# Nanobody variants against a fungal TUDOR domain protein

The target was the hypervirulence associated protein TUDOR domain-containing protein from Dikarya.

Target sequence, possibly a single domain: MCDNKVTDKHENVINPGDYVGTKIRGGMHEGHVEEIIMDQKRAEEVAVKNPPKVRFKNKNGKMVAHNPSTLEINDTQ

Starting nanobody, numbered sequentially rather than by an antibody scheme: EVQLLESGGGEVQPGGSLRLSCAASGFNFDGARLHWYRQAPGKQREWVSTILYDGTAFYAESVKGRFTISRDNAKNTLYLQMSSLRAEDTAVYYCARRNKDLGGRPVWGQGTLVTVKP

Predicted starting complex, target first:
């Protein structure tokens, strides 16, 4: 397994800066990936559980974290 | 059609610097997220850096602090300023953008070779 590679639901590798999205109750979380959290120590520092997680700022400015396999890389163009 | 053309590669000694350029056309450059990747001989292509439309930049851990990505929207040009170069930075460097029509897979330029000689 590659140490820092995670993939979205379509098996595309997710990198910091990619625009990702996923449906949630009542809407969608989407934003630019700020961090890919692979280890437990970093997960505890940012209060997320069960790495790996993809952490990004949603459109309302709130930081969220989701499993990589639930995300879709989107090109807004 | 999307065209990406990298340039600026060459040979450099360890600790040296190079600036790579990527001339882009065929899409709205000002609104695009742009990327640098690299591929060393015999290895898989790896992500290096990403810049957003507003200049916000992200870097692979292996290059953070040594490489700087930038863009000049007036010239439709992406840059990668590389400094403190090491032998492990030897690779063909590609600029890229993701394409929604390809499921988010990158569209690549032809690449420019950077060789860091011992």
């Amino acid at each position: 397994m590659c140490d820092n590679k995670v993939t979205d639901k379509h098996e595309n590798v997710i990198n910091p800066g990619d625009y990702v999205g996923t449906k949630i109750r009542g809407g969608m979380h989407e934003g630019h990936v700020e961090e890919i959290i692979m280890d437990q120590k970093r997960a505890e520092e940012v209060a997320v559980k069960n790495p790996p997680k993809v952490r990004f700022k949603n459109k309302n400015g709130k930081m969220v974290a989701h499993n990589p396999s639930t995300l879709e890389i989107n090109d807004t163009q | 059609e999307v065209q990406l053309l990298e340039s600026g590669g060459g040979e450099v000694q360890p600790g040296g610097s190079l600036r790579l350029s990527c001339a882009a056309s065929g899409f709205n450059f000002d609104g695009a997220r742009l990327h640098w990747y690299r591929q060393a001989p015999g290895k898989q292509r790896e992500w290096v850096s990403t810049i957003l439309y507003d200049g916000t930049a992200f870097y692979a851990e292996s290059v953070k602090g040594r490489f700087t990505i930038s863009r000049d929207n007036a010239k439709n040009t992406l840059y990668l300023q590389m400094s403190s170069l090491r032998a492990e930075d030897t690779a063909v460097y590609y600029c890229a953008r993701r394409n929604k029509d390809l499921g988010g897979r990158p569209v690549w330029g032809q690449g420019t070779l950077v060789t860091v000689k011992p």

All structures and binding effects described here were computed, and none was measured.

## The CDR loops near target D75, Q77 and H32

Trial 1, R33S, left predicted binding essentially unchanged. In CDR1, the binder's R33 had formed a salt bridge with target D75 and a hydrogen bond to the backbone of target N74, whereas serine only grazed the target's H32 and D75. Those arginine contacts apparently added little net benefit. The starting design remained the incumbent, the design on which the next trial was built.

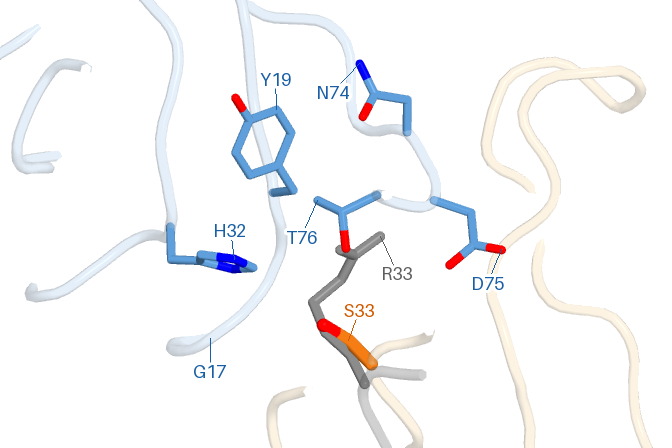
R33S, with the old side chain in gray, the new one in orange and target residues, including H32, N74 and D75, in blue. Only one of the repeated predictions is pictured each time, with dashes for its possible hydrogen bonds; a bond that most other predictions lack is treated as absent in the text.

Trial 2 combined R97K+K100S+G104D in CDR3, and predicted binding stayed about the same. Binder positions 97 and 100 were marginal contacts before and after. The new aspartate sat near the like charge of target D75, but the combination showed no clear penalty.

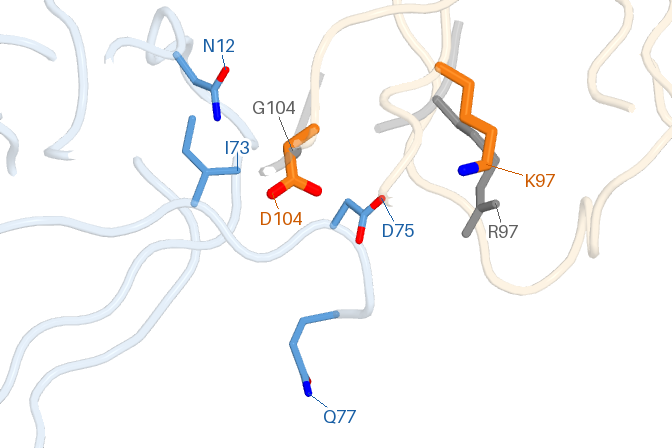
G104D and R97K beside target N12, I73, D75 and Q77.

With R33K in trial 3, predicted binding was reduced. Lysine kept the positive charge that had paired with target D75, yet the variant could not be placed reliably on the target. Since serine had been tolerated, losing the arginine's contacts does not explain this result.

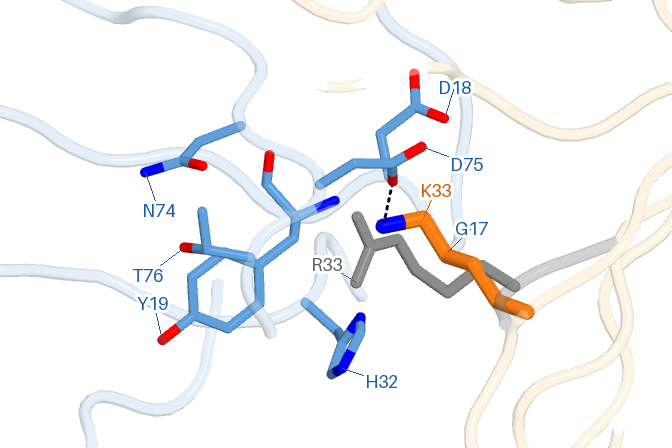
R33K with nearby target residues, including Y19, H32, N74 and D75.

G31E, in trial 4, made no appreciable difference to predicted binding. Glycine and glutamate both just brushed the target's terminal Q77, which suggests that this CDR1 position lay at the rim of the interface.

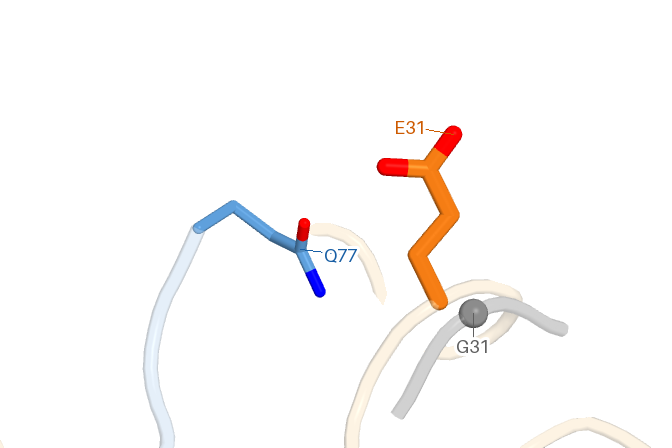
G31E next to target Q77.

Predicted binding was also about level after Y53T in trial 5. The CDR2 tyrosine had only a glancing contact with target H32, so there was probably little to lose when the shorter threonine made no lasting contact. The starting design was still the incumbent.

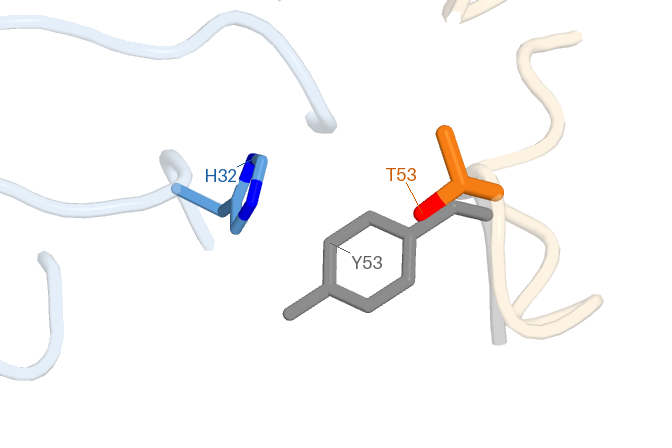
Y53T next to target H32.

## Around target D18, N12 and I73

Trial 6, H35R, improved predicted binding and became the incumbent. The CDR1 histidine had scarcely reached target D18, while arginine formed salt bridges with both D18 and D75 of the target. A long side chain ending in a broad, positively charged group plausibly suited this pair of carboxylates. Nearby, the binder's R33 exchanged its hydrogen bond to the target's N74 backbone for one to target H32 and packed against target D75, and binder K100 settled against target T76.

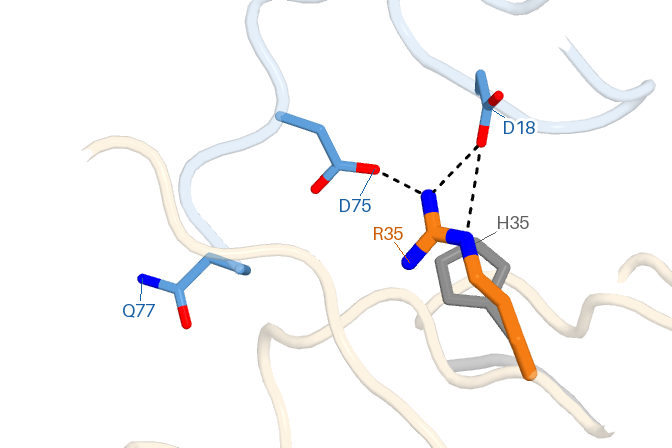
H35R with target D18, D75 and Q77.

In trial 7, A32Q+K100T+G103Q reduced predicted binding. None of the new residues held a steady contact, so binder K100's packing on target T76 and binder G103's backbone hydrogen bond to target N12 were gone. Hydrogen bonds from binder Y37 to target N15 and from binder R98 to the target's V13 backbone also disappeared. New bonds from the binder's R33 and N99 seemingly did not compensate, though no single swap could be blamed.

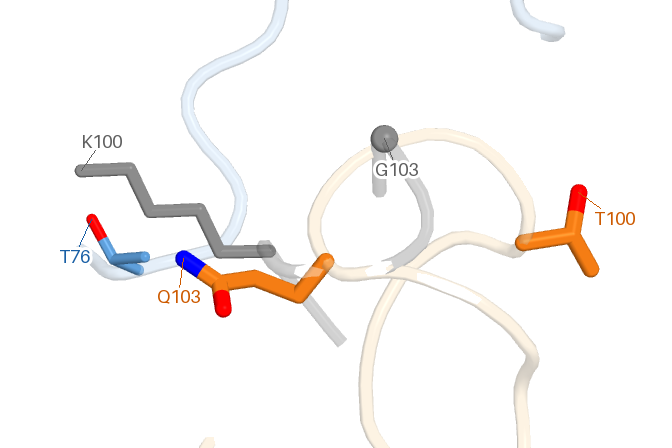
G103Q and K100T near target T76, with the old binder laid onto the new pose.

Predicted binding improved with G104N in trial 8. Glycine at this CDR3 position had merely skimmed target N12. Asparagine packed against target I73 and hydrogen-bonded to its backbone, and the likely benefit was a side chain that could meet both a nonpolar surface and a polar main-chain group. The incumbent now carried H35R+G104N.

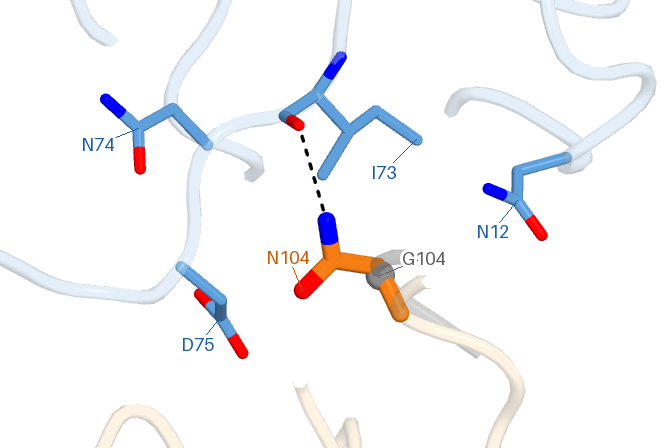
G104N among target N12, I73, N74 and D75.

Trial 9, R98Q, sharply reduced predicted binding. The CDR3 arginine had tied several parts of the target together, with a hydrogen bond to the V13 backbone, a salt bridge to D18 and packing against I73 and D75. With glutamine, no dependable binding pose emerged. Being shorter and neutral, it presumably could not fill all those roles.

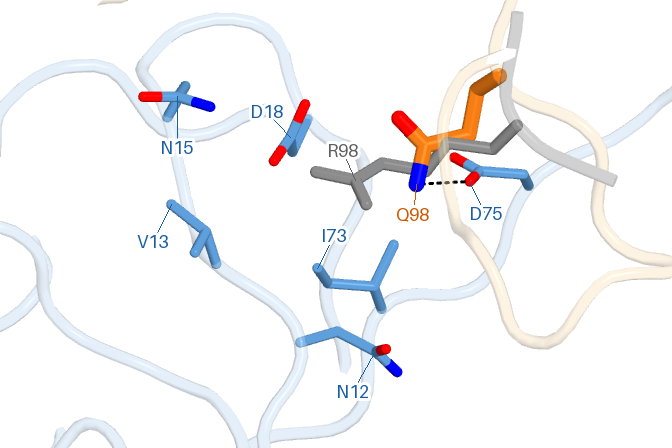
R98Q with target residues including V13, D18, I73 and D75.

## The target's P16–G17 patch and the CDR3 contacts

T50Q greatly reduced predicted binding in trial 10. The CDR2 threonine had rested against target G17. Glutamine kept that contact and added a hydrogen bond to the same residue's backbone, but the binder shifted and its K100 came away from target T76. Glycine lets a partner approach closely, so the longer side chain may have fitted only by displacing the nanobody. An extra hydrogen bond did not guarantee a better prediction.

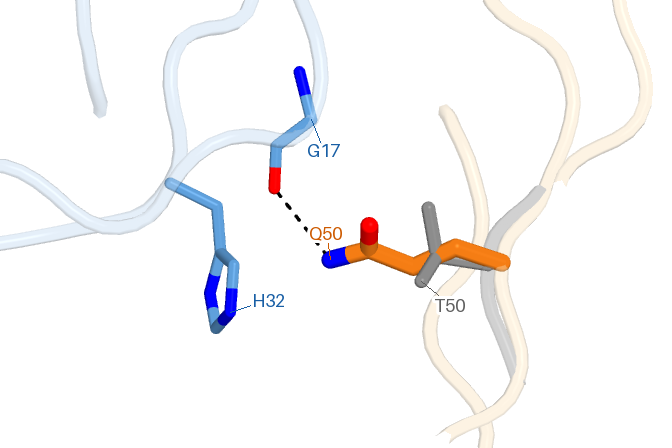
T50Q near target G17 and H32, with the old binder laid onto the new pose.

Trial 11, R35H+F58Y+N104F, left predicted binding roughly unchanged, and the incumbent stayed. Returning to histidine removed the salt bridges to target D18 and D75, and binder K100 lost its packing on target T76. Tyrosine at binder position 58 covered target P16 and G17 as phenylalanine had. At binder position 104, phenylalanine gave up the hydrogen bond but spread across target I73, N74, D75 and T76. That broader packing may have offset the lost salt bridges, although the swaps were not separated.

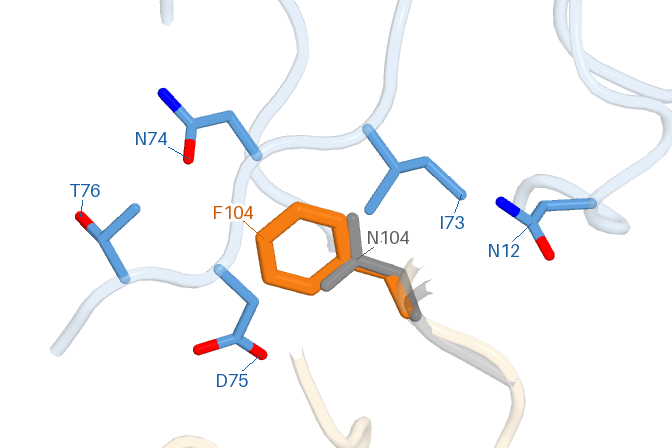
N104F with target N12, I73, N74, D75 and T76.

After F58T in trial 12, predicted binding was much reduced. The CDR2 ring had lain over target P16 and G17, and the threonine variant had no convincing placement. Proline and glycine offer a shallow surface that suits a flat aromatic ring, and a small branched side chain probably could not cover it.

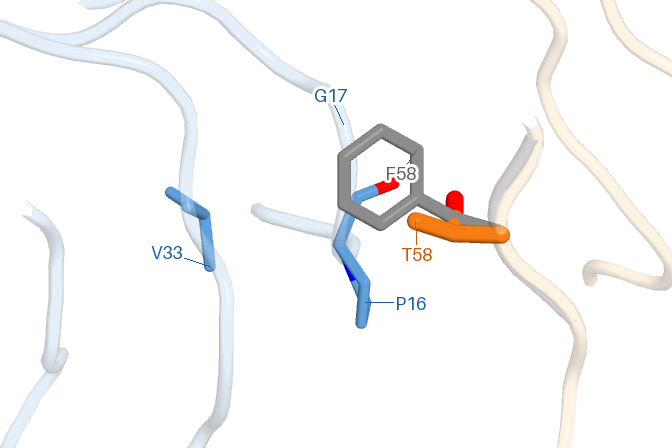
F58T near target P16, G17 and V33, with the variant laid onto the earlier design's pose.

R98Y, in trial 13, strongly reduced predicted binding. As with glutamine, the modelled complex became too uncertain to assign contacts. Tyrosine offers bulk and a hydrogen-bonding group but cannot form a salt bridge with target D18, so size alone appeared to be no substitute for arginine.

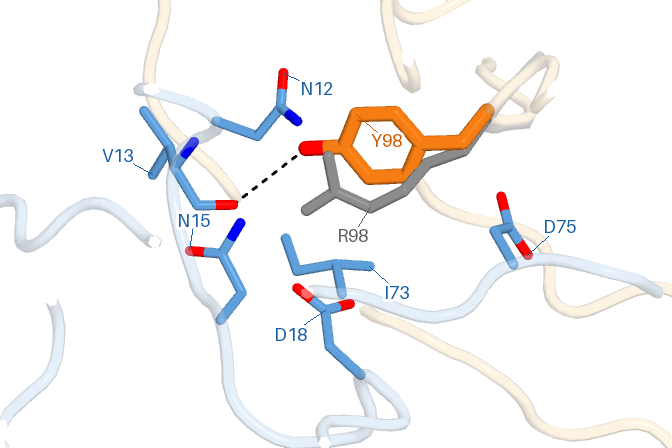
R98Y with target residues including V13, N15, D18 and I73.

Trial 14 brought together T50V+G103T+N104L, and predicted binding was heavily reduced. The replaced residues had packed on target G17, bonded to target N12 and engaged target I73, respectively, and the variant gave no trustworthy pose for comparison. Valine removed a hydroxyl, threonine restricted a flexible glycine backbone, and leucine removed an amide. Any of these could have mattered.

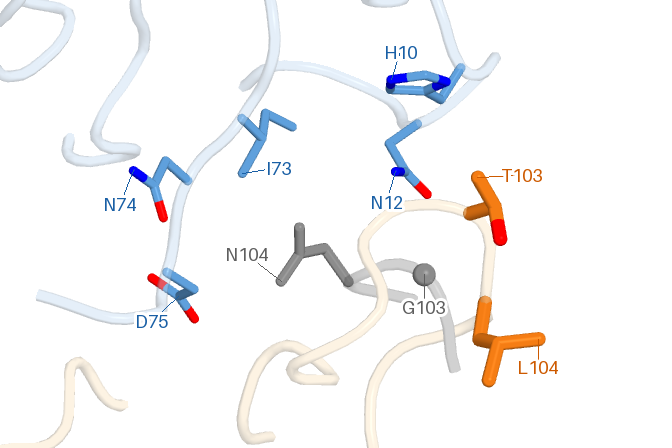
N104L and G103T near target H10, N12 and I73 to D75, with the variant laid onto the earlier design's pose.

## Target D18 and the C-terminal stretch from I73 to Q77

In trial 15, R33I+R35Y+N104H improved predicted binding, and all three swaps passed into the incumbent. Isoleucine touched the target only lightly, giving up the arginine's salt bridge to target D75, hydrogen bond to target H32 and packing on target Y19. Tyrosine replaced the salt bridges of binder R35 with a hydrogen bond to target D18. Histidine lost the asparagine's hydrogen bond but lay along target I73, N74 and D75.

Elsewhere, binder Y53 now packed against target H32, and binder R98 stopped packing on target D75. Binder K100 moved from target T76 to target Q77, where it packed and made a backbone-to-backbone hydrogen bond. A better overall fit may have outweighed the salt bridges, which are often worth little once the cost of shedding water is paid. The credit belonged to the combination.

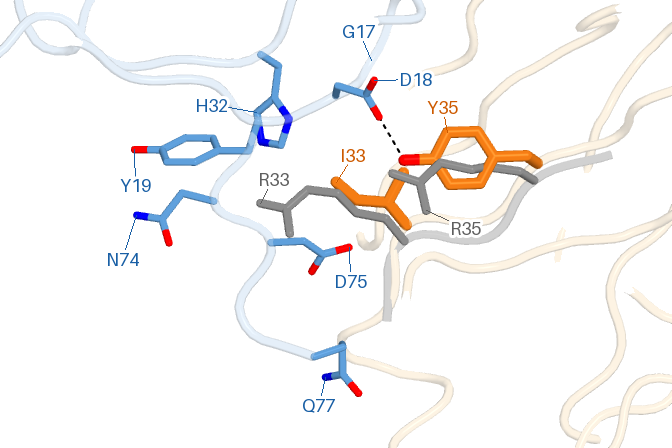
R33I and R35Y with target residues including D18, Y19, H32 and D75.

Predicted binding was reduced by N28T+F58Y+H104G in trial 16. Binder position 28 lost only a faint contact with target Q77, and the tyrosine kept the packing on target P16 and G17. Glycine, however, gave up the histidine's packing along target I73 to D75, and binder K100 lost its hold on target Q77, while binder I33 gained packing on target H32. The missing histidine ring was the likeliest cause, though this trial did not isolate it.

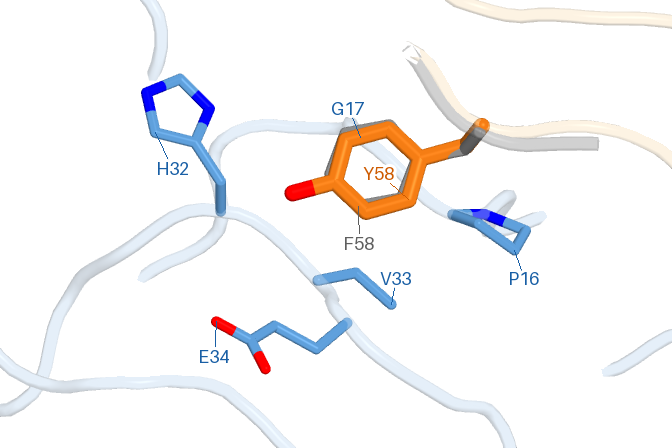
F58Y with target P16, G17, H32, V33 and E34.

Trial 17, F27H+R98K+R105I, reduced predicted binding by a wide margin. Binder F27 had hardly touched target Q77, and histidine made no stable contact. Lysine preserved the hydrogen bond to the target's V13 backbone and the salt bridge to target D18, but packed on target D75 instead of I73. Isoleucine lost the hydrogen bonds that binder R105 had made to the target's H10 backbone and N12.

The bond from binder G103 to target N12 went too, as did binder Y53's packing on target H32, despite new packing by the binder's T50, F58 and H104. A loosened grip on the target's H10–N12 loop was a plausible reason, but a cost from the lysine could not be excluded.

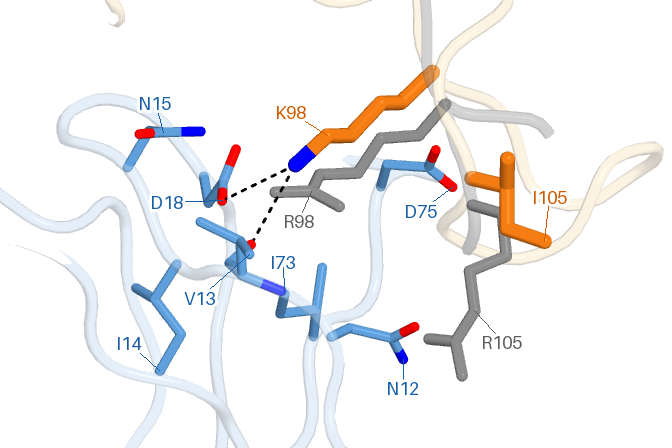
R98K and R105I with target residues including N12, V13, D18, I73 and D75.

H104V alone, in trial 18, severely reduced predicted binding. Valine packed on target N12 and I73 but no longer on target N74 and D75. Binder K100 let go of target Q77 and binder Y53 lost its packing on target H32, while framework Q44 gained a hydrogen bond to target K5. The histidine ring may have helped hold the target's tail in a way that a compact, branched side chain could not.

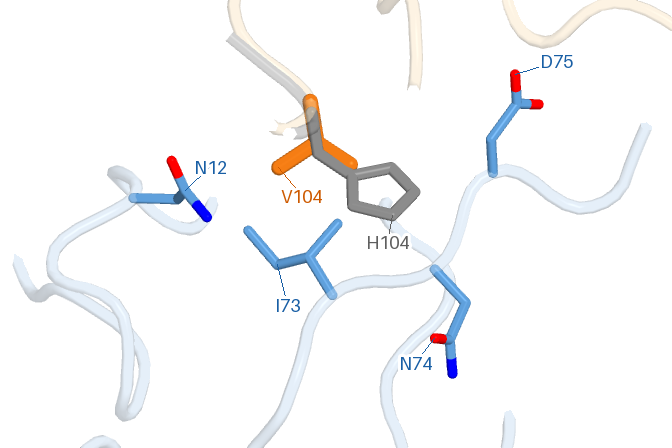
H104V among target N12, I73, N74 and D75.

## The interface as a whole

The best design overall came from trial 15. It differed from the start by R33I+H35Y+G104H, its predicted binding was greatly improved over the start, and its interface was modelled with confidence.

Its sequence: EVQLLESGGGEVQPGGSLRLSCAASGFNFDGAILYWYRQAPGKQREWVSTILYDGTAFYAESVKGRFTISRDNAKNTLYLQMSSLRAEDTAVYYCARRNKDLGHRPVWGQGTLVTVKP

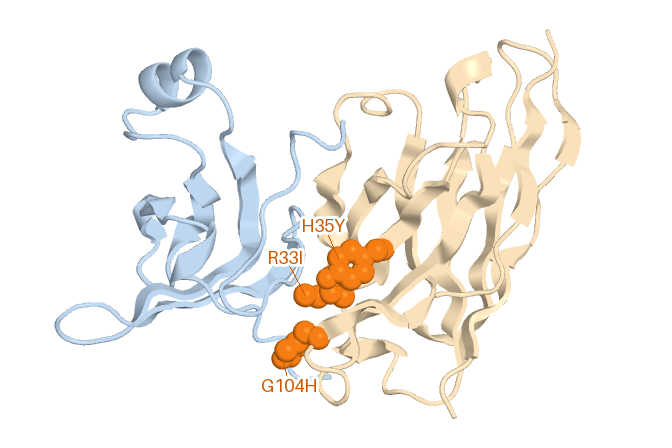
The whole final complex, with the target in pale blue, the binder in pale orange and the side chains that differ from the start as orange spheres.

The predictions favored arginine at binder position 98, reaching target D18 and the target's V13 backbone, and an aromatic ring at binder position 58 over target P16 and G17. Phenylalanine served there, and tyrosine made the same contacts but was tried only in combinations. Beside it, compact threonine was preferred to glutamine at binder position 50.

At binder position 104, the predictions favored engaging the target stretch that begins at I73, through asparagine's hydrogen bond or, in the best design, histidine's broad packing. Binder position 35 did best with a side chain able to bond to target D18, either arginine or, alongside I33 and H104, tyrosine. Binder position 33 did not need a charge. The binder's G103, R105 and K100 looked worth keeping for their contacts with target H10, N12 and Q77, although the evidence came from combined swaps. The binder's Y37, W47 and L52 also lined the interface but were never varied.

The swaps to avoid, on these predictions, were glutamine or tyrosine at binder position 98, threonine at 58, glutamine at 50, valine at 104 and lysine at 33. Overall, the models favored a binder that engaged the target's D18, P16–G17 patch and C-terminal stretch together, even at the price of fewer salt bridges.